# Side-chain swaps in a nanobody against a Sinirhodobacter Hpt domain

The target is an Hpt domain-containing protein from Sinirhodobacter: MIDWDRVTELRAEVGAEEFAEVVDLFLDEVETTLARLGQTPGQLEDELHFLKGSAWNLGFREFGALCQDGERRCVAGQEASVDPAAVRASYARSKQAFMARAAEFLSAA

The starting nanobody is: QVQLVEYGGGSVQAGGYLRLSCVASGSISYLNYMGWYRQAPGKERELVASILIDGDARYADSVKGRFTISRDNAKNTVYLQMNSLKPEDTAVYYCAAGLPGLRSRMYWGQGTQVTVSS

Computed backbone of the complex, before any changes:
């Protein structure tokens, strides 16, 4: 689910003027990484590490936990057990939940 | 406001060493990606070394084994130990910082000149 306290904290950290742009950049970079996720042997650990960082900052707790678990599997030599489709599906659910509530918060101004 | 200030640049003979530091200030609690970039005259800015808050460091091939990046999270400071310096290392060195998982938005220092003479 979405950690809205983290989202509020991120907004304060980057500034209200830049927040919407920063969020858009995060989503763009995550989606670019997800499109290629797992396609290059030896890159999966780094890709999941990056996605974990993005997830943490956006408050995507479930997506972040899945990326962290996948990263741990790669470190253990078990990258074949990571399911990129499951990672993409978790992101899609998280983005949908985020956008539904973030728009409501922004429109309340 | 995030501000980055580089220290430790200067002139040194080939084979020498320098230690750069970069102090970050402002609201930086989650600027966990930090790195050093360099730009020689007429060339594009290139990554030299980067480090995440967990200590995971990455290096350009041209500096591997000679440069070491480290960070002191309590002081919001990143260091670059530069050993076995070569004239090819001559450049303006820039400190950079950003959010983990966001590479397209970074904060930059003003740069510090490193000159290595033969």
């Amino acid at each position: 689910m979405i950690d809205w306290d983290r989202v509020t904290e991120l907004r304060a950290e980057v500034g209200a003027e830049e927040f919407a742009e920063v969020v858009d950049l995060f989503l763009d970079e995550v989606e670019t990484t997800l499109a290629r996720l797992g396609q290059t042997p030896g890159q999966l650990e780094d890709e999941l590490h990056f996605l974990k960082g993005s997830a943490w900052n956006l408050g995507f707790r479930e997506f972040g936990a899945l990326c962290q678990d996948g990263e741990r599997r790669c470190v253990a030599g078990q990258e074949a057990s990571v399911d990129p489709a499951a990672v993409r599906a978790s992101y899609a659910r998280s983005k949908q939940a985020f956008m539904a509530r973030a728009a409501e918060f922004l429109s309340a101004a | 406001q995030v501000q980055l200030v580089e220290y430790g640049g200067g002139s040194v003979q080939a084979g020498g060493y320098l230690r750069l530091s970069c102090v970050a200030s402002g609201s930086i609690s989650y600027l966990n990606y930090m790195g050093w970039y360099r730009q020689a005259p007429g060339k594009e800015r290139e990554l030299v070394a980067s480090i995440l808050i967990d200590g995971d460091a990455r290096y350009a091939d041209s500096v591997k084994g000679r440069f070491t990046i480290s960070r002191d999270n309590a002081k919001n400071t990143v260091y670059l130990q530069m050993n076995s310096l070569k004239p090819e290392d001559t450049a303006v060195y820039y400190c950079a910082a950003g959010l983990p998982g966001l590479r397209s938005r970074m904060y930059w220092g003003q740069g510090t000149q490193v000159t290595v003479s033969s």

The site lies on the target's helices, where acidic residues such as E13, E18, E29 and D46 surround hydrophobic L25, F26 and F50 and small G53 and S54. The nanobody's CDR3 covers this patch with residues 99 to 105, while Y30 in CDR1 rests on target E13 and R58 in CDR2 forms a salt bridge with target D46.

Numbering runs sequentially along each chain, without an antibody scheme. Every structure, and every gain, loss or tie, is computed rather than measured. The starting nanobody is the first working design.

## Y to G at position 30

Swapping Y to G at position 30 lowers predicted affinity. The tyrosine lies against target E13, and without it the model cannot place the nanobody reliably. Glycine removes the ring and may also loosen CDR1. Y30 stays.

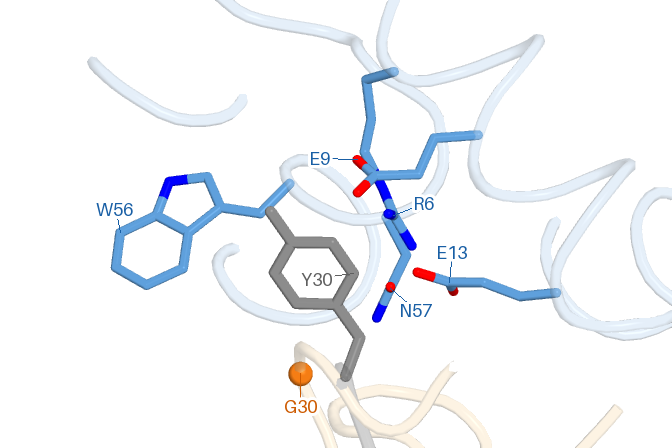
Y to G at position 30 beside target E13, W56 and N57, with the old side chain gray, the new one orange and target residues blue. Throughout, dashed lines are the polar contacts of just the one model drawn; the discussion ignores those that don't recur across predictions.

## N to D at position 32

With N to D at position 32, computed binding goes up. The asparagine has no steady partner, and the aspartate sits near the like charge of target E13, which alone would not explain a gain. The benefit may come from a shift in CDR1: binder S29 gains a hydrogen bond to the E13 backbone, and Y30 leaves E13 to hydrogen-bond with target E18. This becomes the working design.

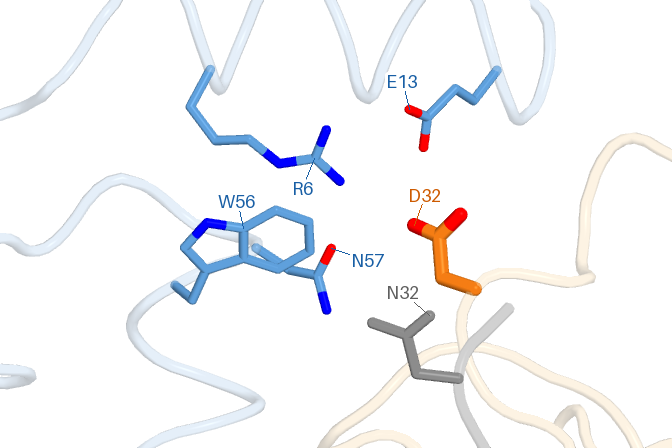
N to D at position 32, with target R6, E13, W56 and N57.

## D to S at position 32

The design with D to S at position 32 scores below the working design. Serine removes the charge near target E13 and only grazes target W56. Relieving the apparent repulsion brings no net benefit, so D32 is kept.

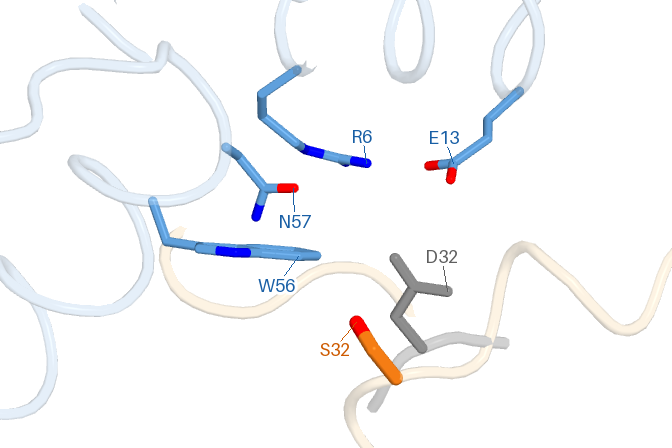
D to S at position 32, with target R6, E13, W56 and N57.

## S to R at position 29

Predicted affinity holds about level after S to R at position 29. Serine sits against target E13 and hydrogen-bonds to its backbone, whereas arginine just brushes A12 and E13. That bond seems dispensable, but the swap offers no advantage and is dropped.

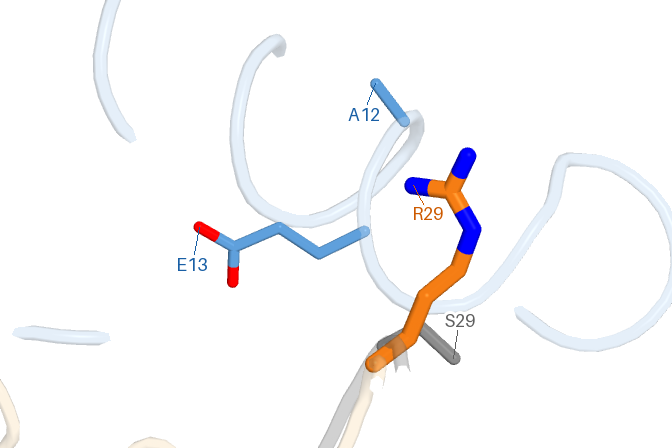
S to R at position 29, with target A12 and E13.

## R to Y at position 58 and L to F at position 102

Together, R to Y at position 58 and L to F at position 102 make binding far less likely, by the model. R58 forms salt bridges with target E45 and D46 and leans on H49, while L102 nestles against target L25 and F26. The variant has no dependable pose. Lost charge pairing or a bulkier ring could be responsible, and neither swap is retained.

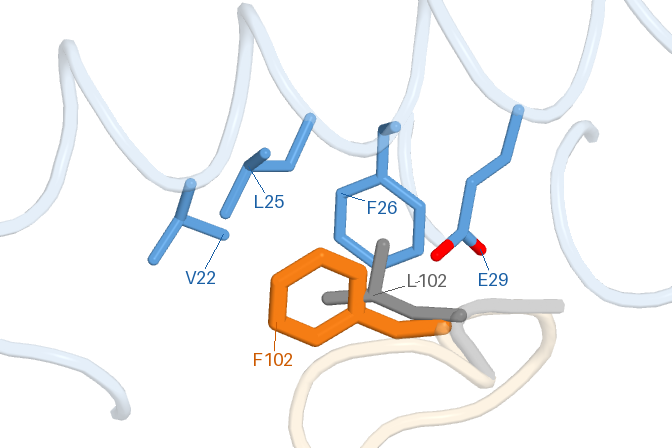
L to F at position 102, with target V22, L25, F26 and E29.

## L to R at position 102

Computed binding drops sharply with L to R at position 102, and no reliable complex emerges. A charged group is probably a poor replacement for leucine against the nonpolar target L25 and F26. L102 remains.

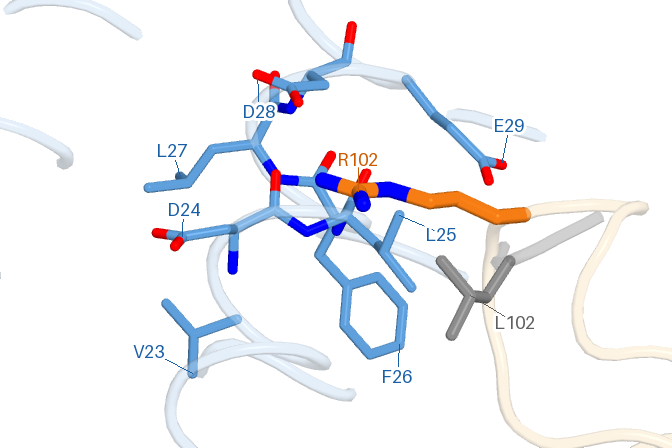
L to R at position 102, laid onto the earlier design's pose, with target L25, F26 and E29.

## Y to V at position 30

Changing Y to V at position 30 reduces predicted affinity. In the working design, tyrosine covers target V14 and hydrogen-bonds to E18, while valine rests on E13. Binder P100 gains contact with target W56, but S29 loses its bond to E13. As with glycine, the smaller residue seems unable to replace the ring, so Y30 is kept.

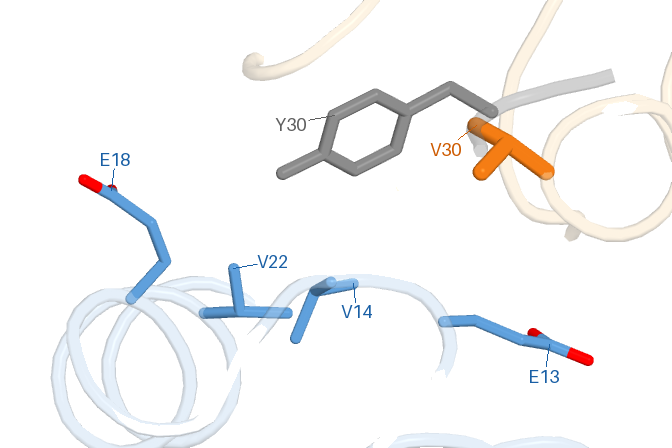
Y to V at position 30, with target E13, V14, E18 and V22.

## L to P at position 102

L to P at position 102 scores far below the working design and leaves the pose uncertain. Proline is nonpolar, but it is short and constrains the backbone. Contact with target L25 and F26 apparently needs the right shape too, and leucine stays.

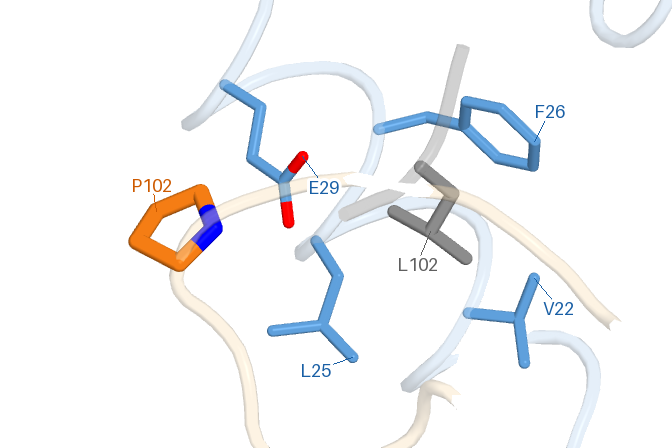
L to P at position 102, laid onto the earlier design's pose, with target V22, L25, F26 and E29.

## R to H at position 58 and P to H at position 100

Predicted affinity rises when R to H at position 58 is combined with P to H at position 100. H58 lies against target E45, D46 and H49, replacing the salt bridges with a hydrogen bond to D46. H100 keeps proline's backbone bond to target N57, packs against H49 and G53, and hydrogen-bonds to both the side chain and backbone of H49.

Elsewhere, binder D32 leaves target E13 and bonds to N57, and binder D56 pairs with target K52. Y30 returns from E18 to E13, and S29 loses its bond to E13. This comparison cannot divide the credit between the swaps, and both enter the working design.

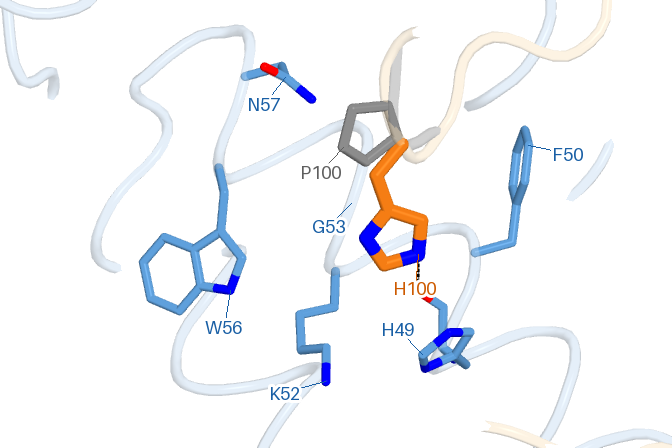
P to H at position 100, with target H49, K52, G53 and N57.

## H to T at position 100

After H to T at position 100, computed binding goes down. Threonine preserves the contact with target G53 and the backbone bond to N57 but loses every contact with H49. Histidine's reach and polar ring likely matter here, and H100 is retained.

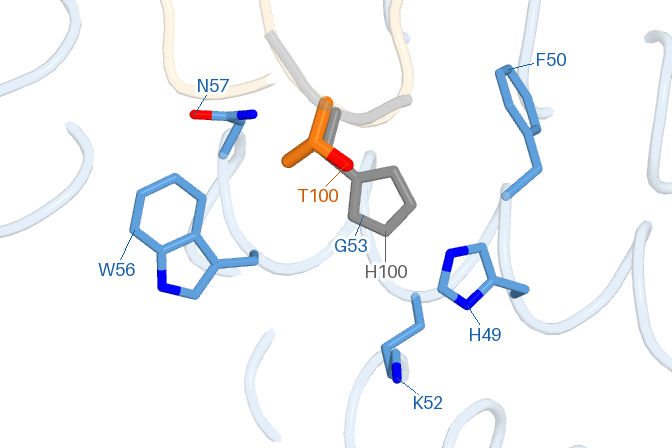
H to T at position 100, with target H49, K52, G53 and N57.

## L to E at position 99

With L to E at position 99, the nanobody is much less likely to bind, by the model, and has no trustworthy pose. Leucine lies against target F26 and N57. Glutamate would bring a charge to that partly hydrophobic spot, a plausible cost. L99 stays.

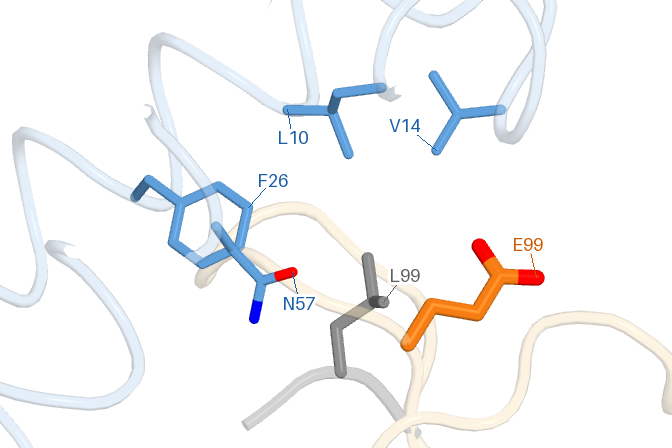
L to E at position 99, laid onto the earlier design's pose, with target L10, V14, F26 and N57.

## Y to R at position 30 and G to S at position 101

Predicted affinity falls steeply with Y to R at position 30 plus G to S at position 101. Y30 rests on target E13 and the G101 backbone hydrogen-bonds to target S54, but the variant cannot be positioned with confidence. Serine may crowd this close approach, or the loss of tyrosine may dominate. Both swaps are discarded.

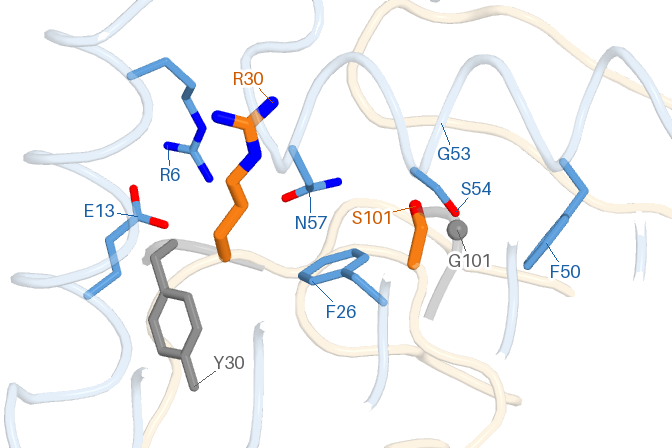
Y to R at position 30 and G to S at position 101, with target E13, F26, G53 and S54.

## L to K at position 102

L to K at position 102 sends computed binding far down, again without a reliable pose. Like arginine, lysine would put a charge where leucine meets target L25 and F26, and the surrounding acids evidently do not compensate. The working design is unchanged.

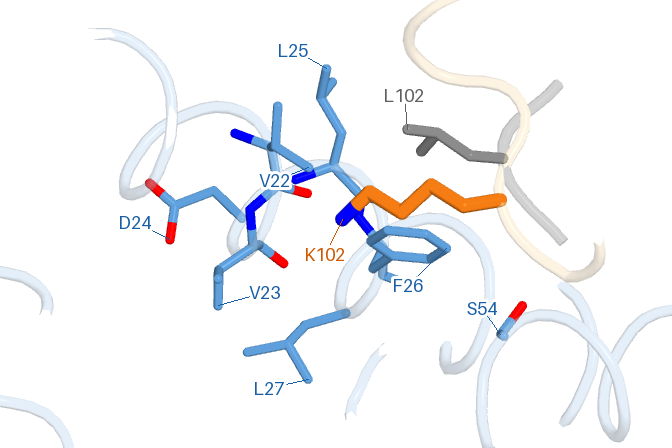
L to K at position 102, laid onto the earlier design's pose, with target V22, L25, F26 and S54.

## D to Y at position 32

The design carrying D to Y at position 32 scores far below the working design. Aspartate's hydrogen bond to target N57 disappears, tyrosine finds no lasting partner, and binder H58 loses contact with target E45. The ring may disturb the fit more widely, though these contacts hardly explain so large a fall. D32 remains.

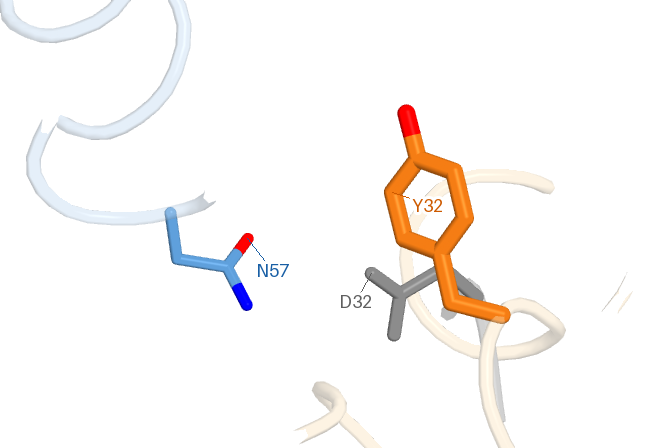
D to Y at position 32, with target N57.

## L to R at position 99 and R to T at position 103

Pairing L to R at position 99 with R to T at position 103 lowers predicted affinity. R99 gives up target F26, gains a salt bridge to E13 and a hydrogen bond to N57, and approaches the like charge of target R6. T103 keeps the backbone bond to target E29 and the contact with F50, adds a side-chain bond to E29, and avoids arginine's proximity to target R36.

Meanwhile binder Y30, D32 and D56 lose their contacts with target E13, N57 and K52, respectively. These losses may outweigh the new bonds, but neither swap can be singled out, and neither is kept.

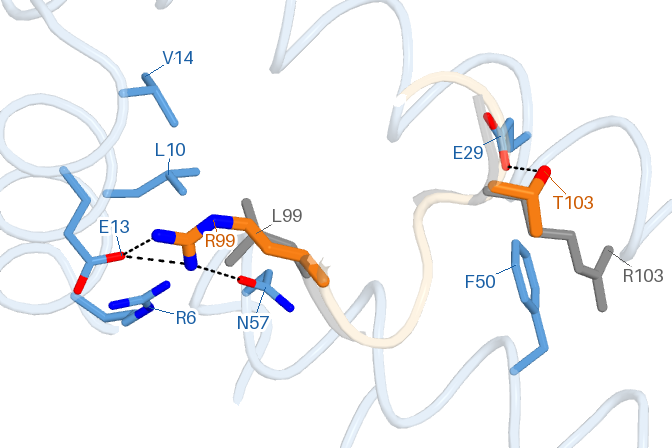
L to R at position 99 and R to T at position 103, with target R6, E13, E29, F50 and N57.

## H to R at position 58

Swapping H to R at position 58 raises predicted affinity. Arginine keeps contact with target E45 and H49 and replaces histidine's hydrogen bond to D46 with salt bridges to E45, D46 and E71. Its long, positive side chain appears to suit this acidic cluster, and the swap is kept. Since this restores R58, the earlier paired gain can be traced to H100.

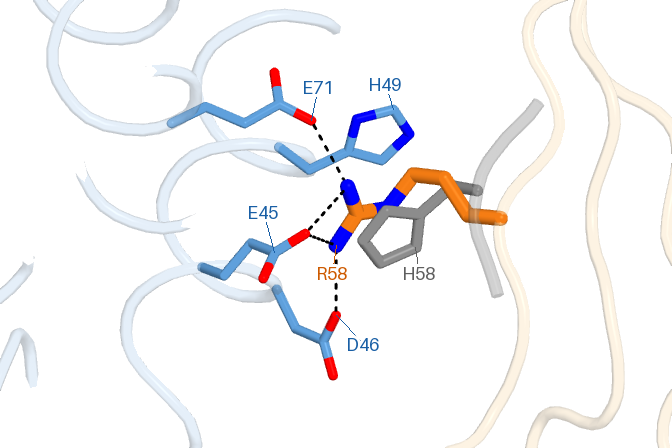
H to R at position 58, with target E45, D46, H49 and E71.

## What the target wants from a binder

The best design overall differs from the start by N to D at position 32 and P to H at position 100. It scores far above the starting nanobody, and its interface is modelled with confidence.

Its sequence is: QVQLVEYGGGSVQAGGYLRLSCVASGSISYLDYMGWYRQAPGKERELVASILIDGDARYADSVKGRFTISRDNAKNTVYLQMNSLKPEDTAVYYCAAGLHGLRSRMYWGQGTQVTVSS

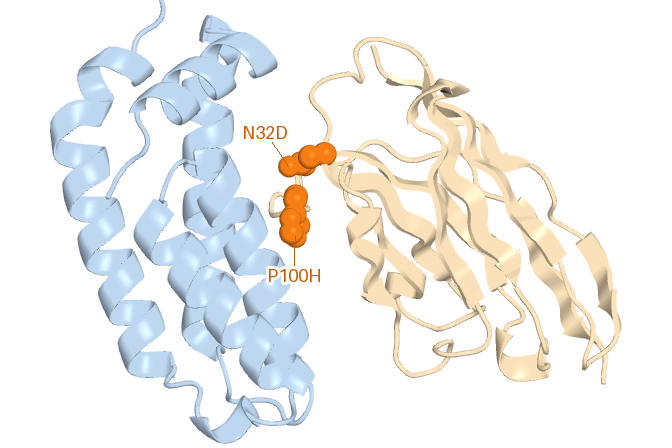
The final complex, with the target pale blue, the nanobody pale orange and side chains that differ from the start as orange spheres.

The predictions favor a CDR3 with leucines at 99 and 102 against target F26 and, for L102, L25. Between them, H100 bonds to target H49 and N57, and G101 lies close to S54. Binder R103 and S104 bond to target E29, and R105 pairs with E18 and E21, although no swap tests these three or G101 alone.

Outside CDR3, the model prefers tyrosine at 30 against target E13, aspartate at 32 beside N57, and arginine at 58 among E45, D46 and E71. It disfavors charge at 99 or 102, proline at 102, small residues at 30, and serine or tyrosine at 32. Positive charge appears most useful at the acidic rim, with well-fitting nonpolar side chains over the hydrophobic center.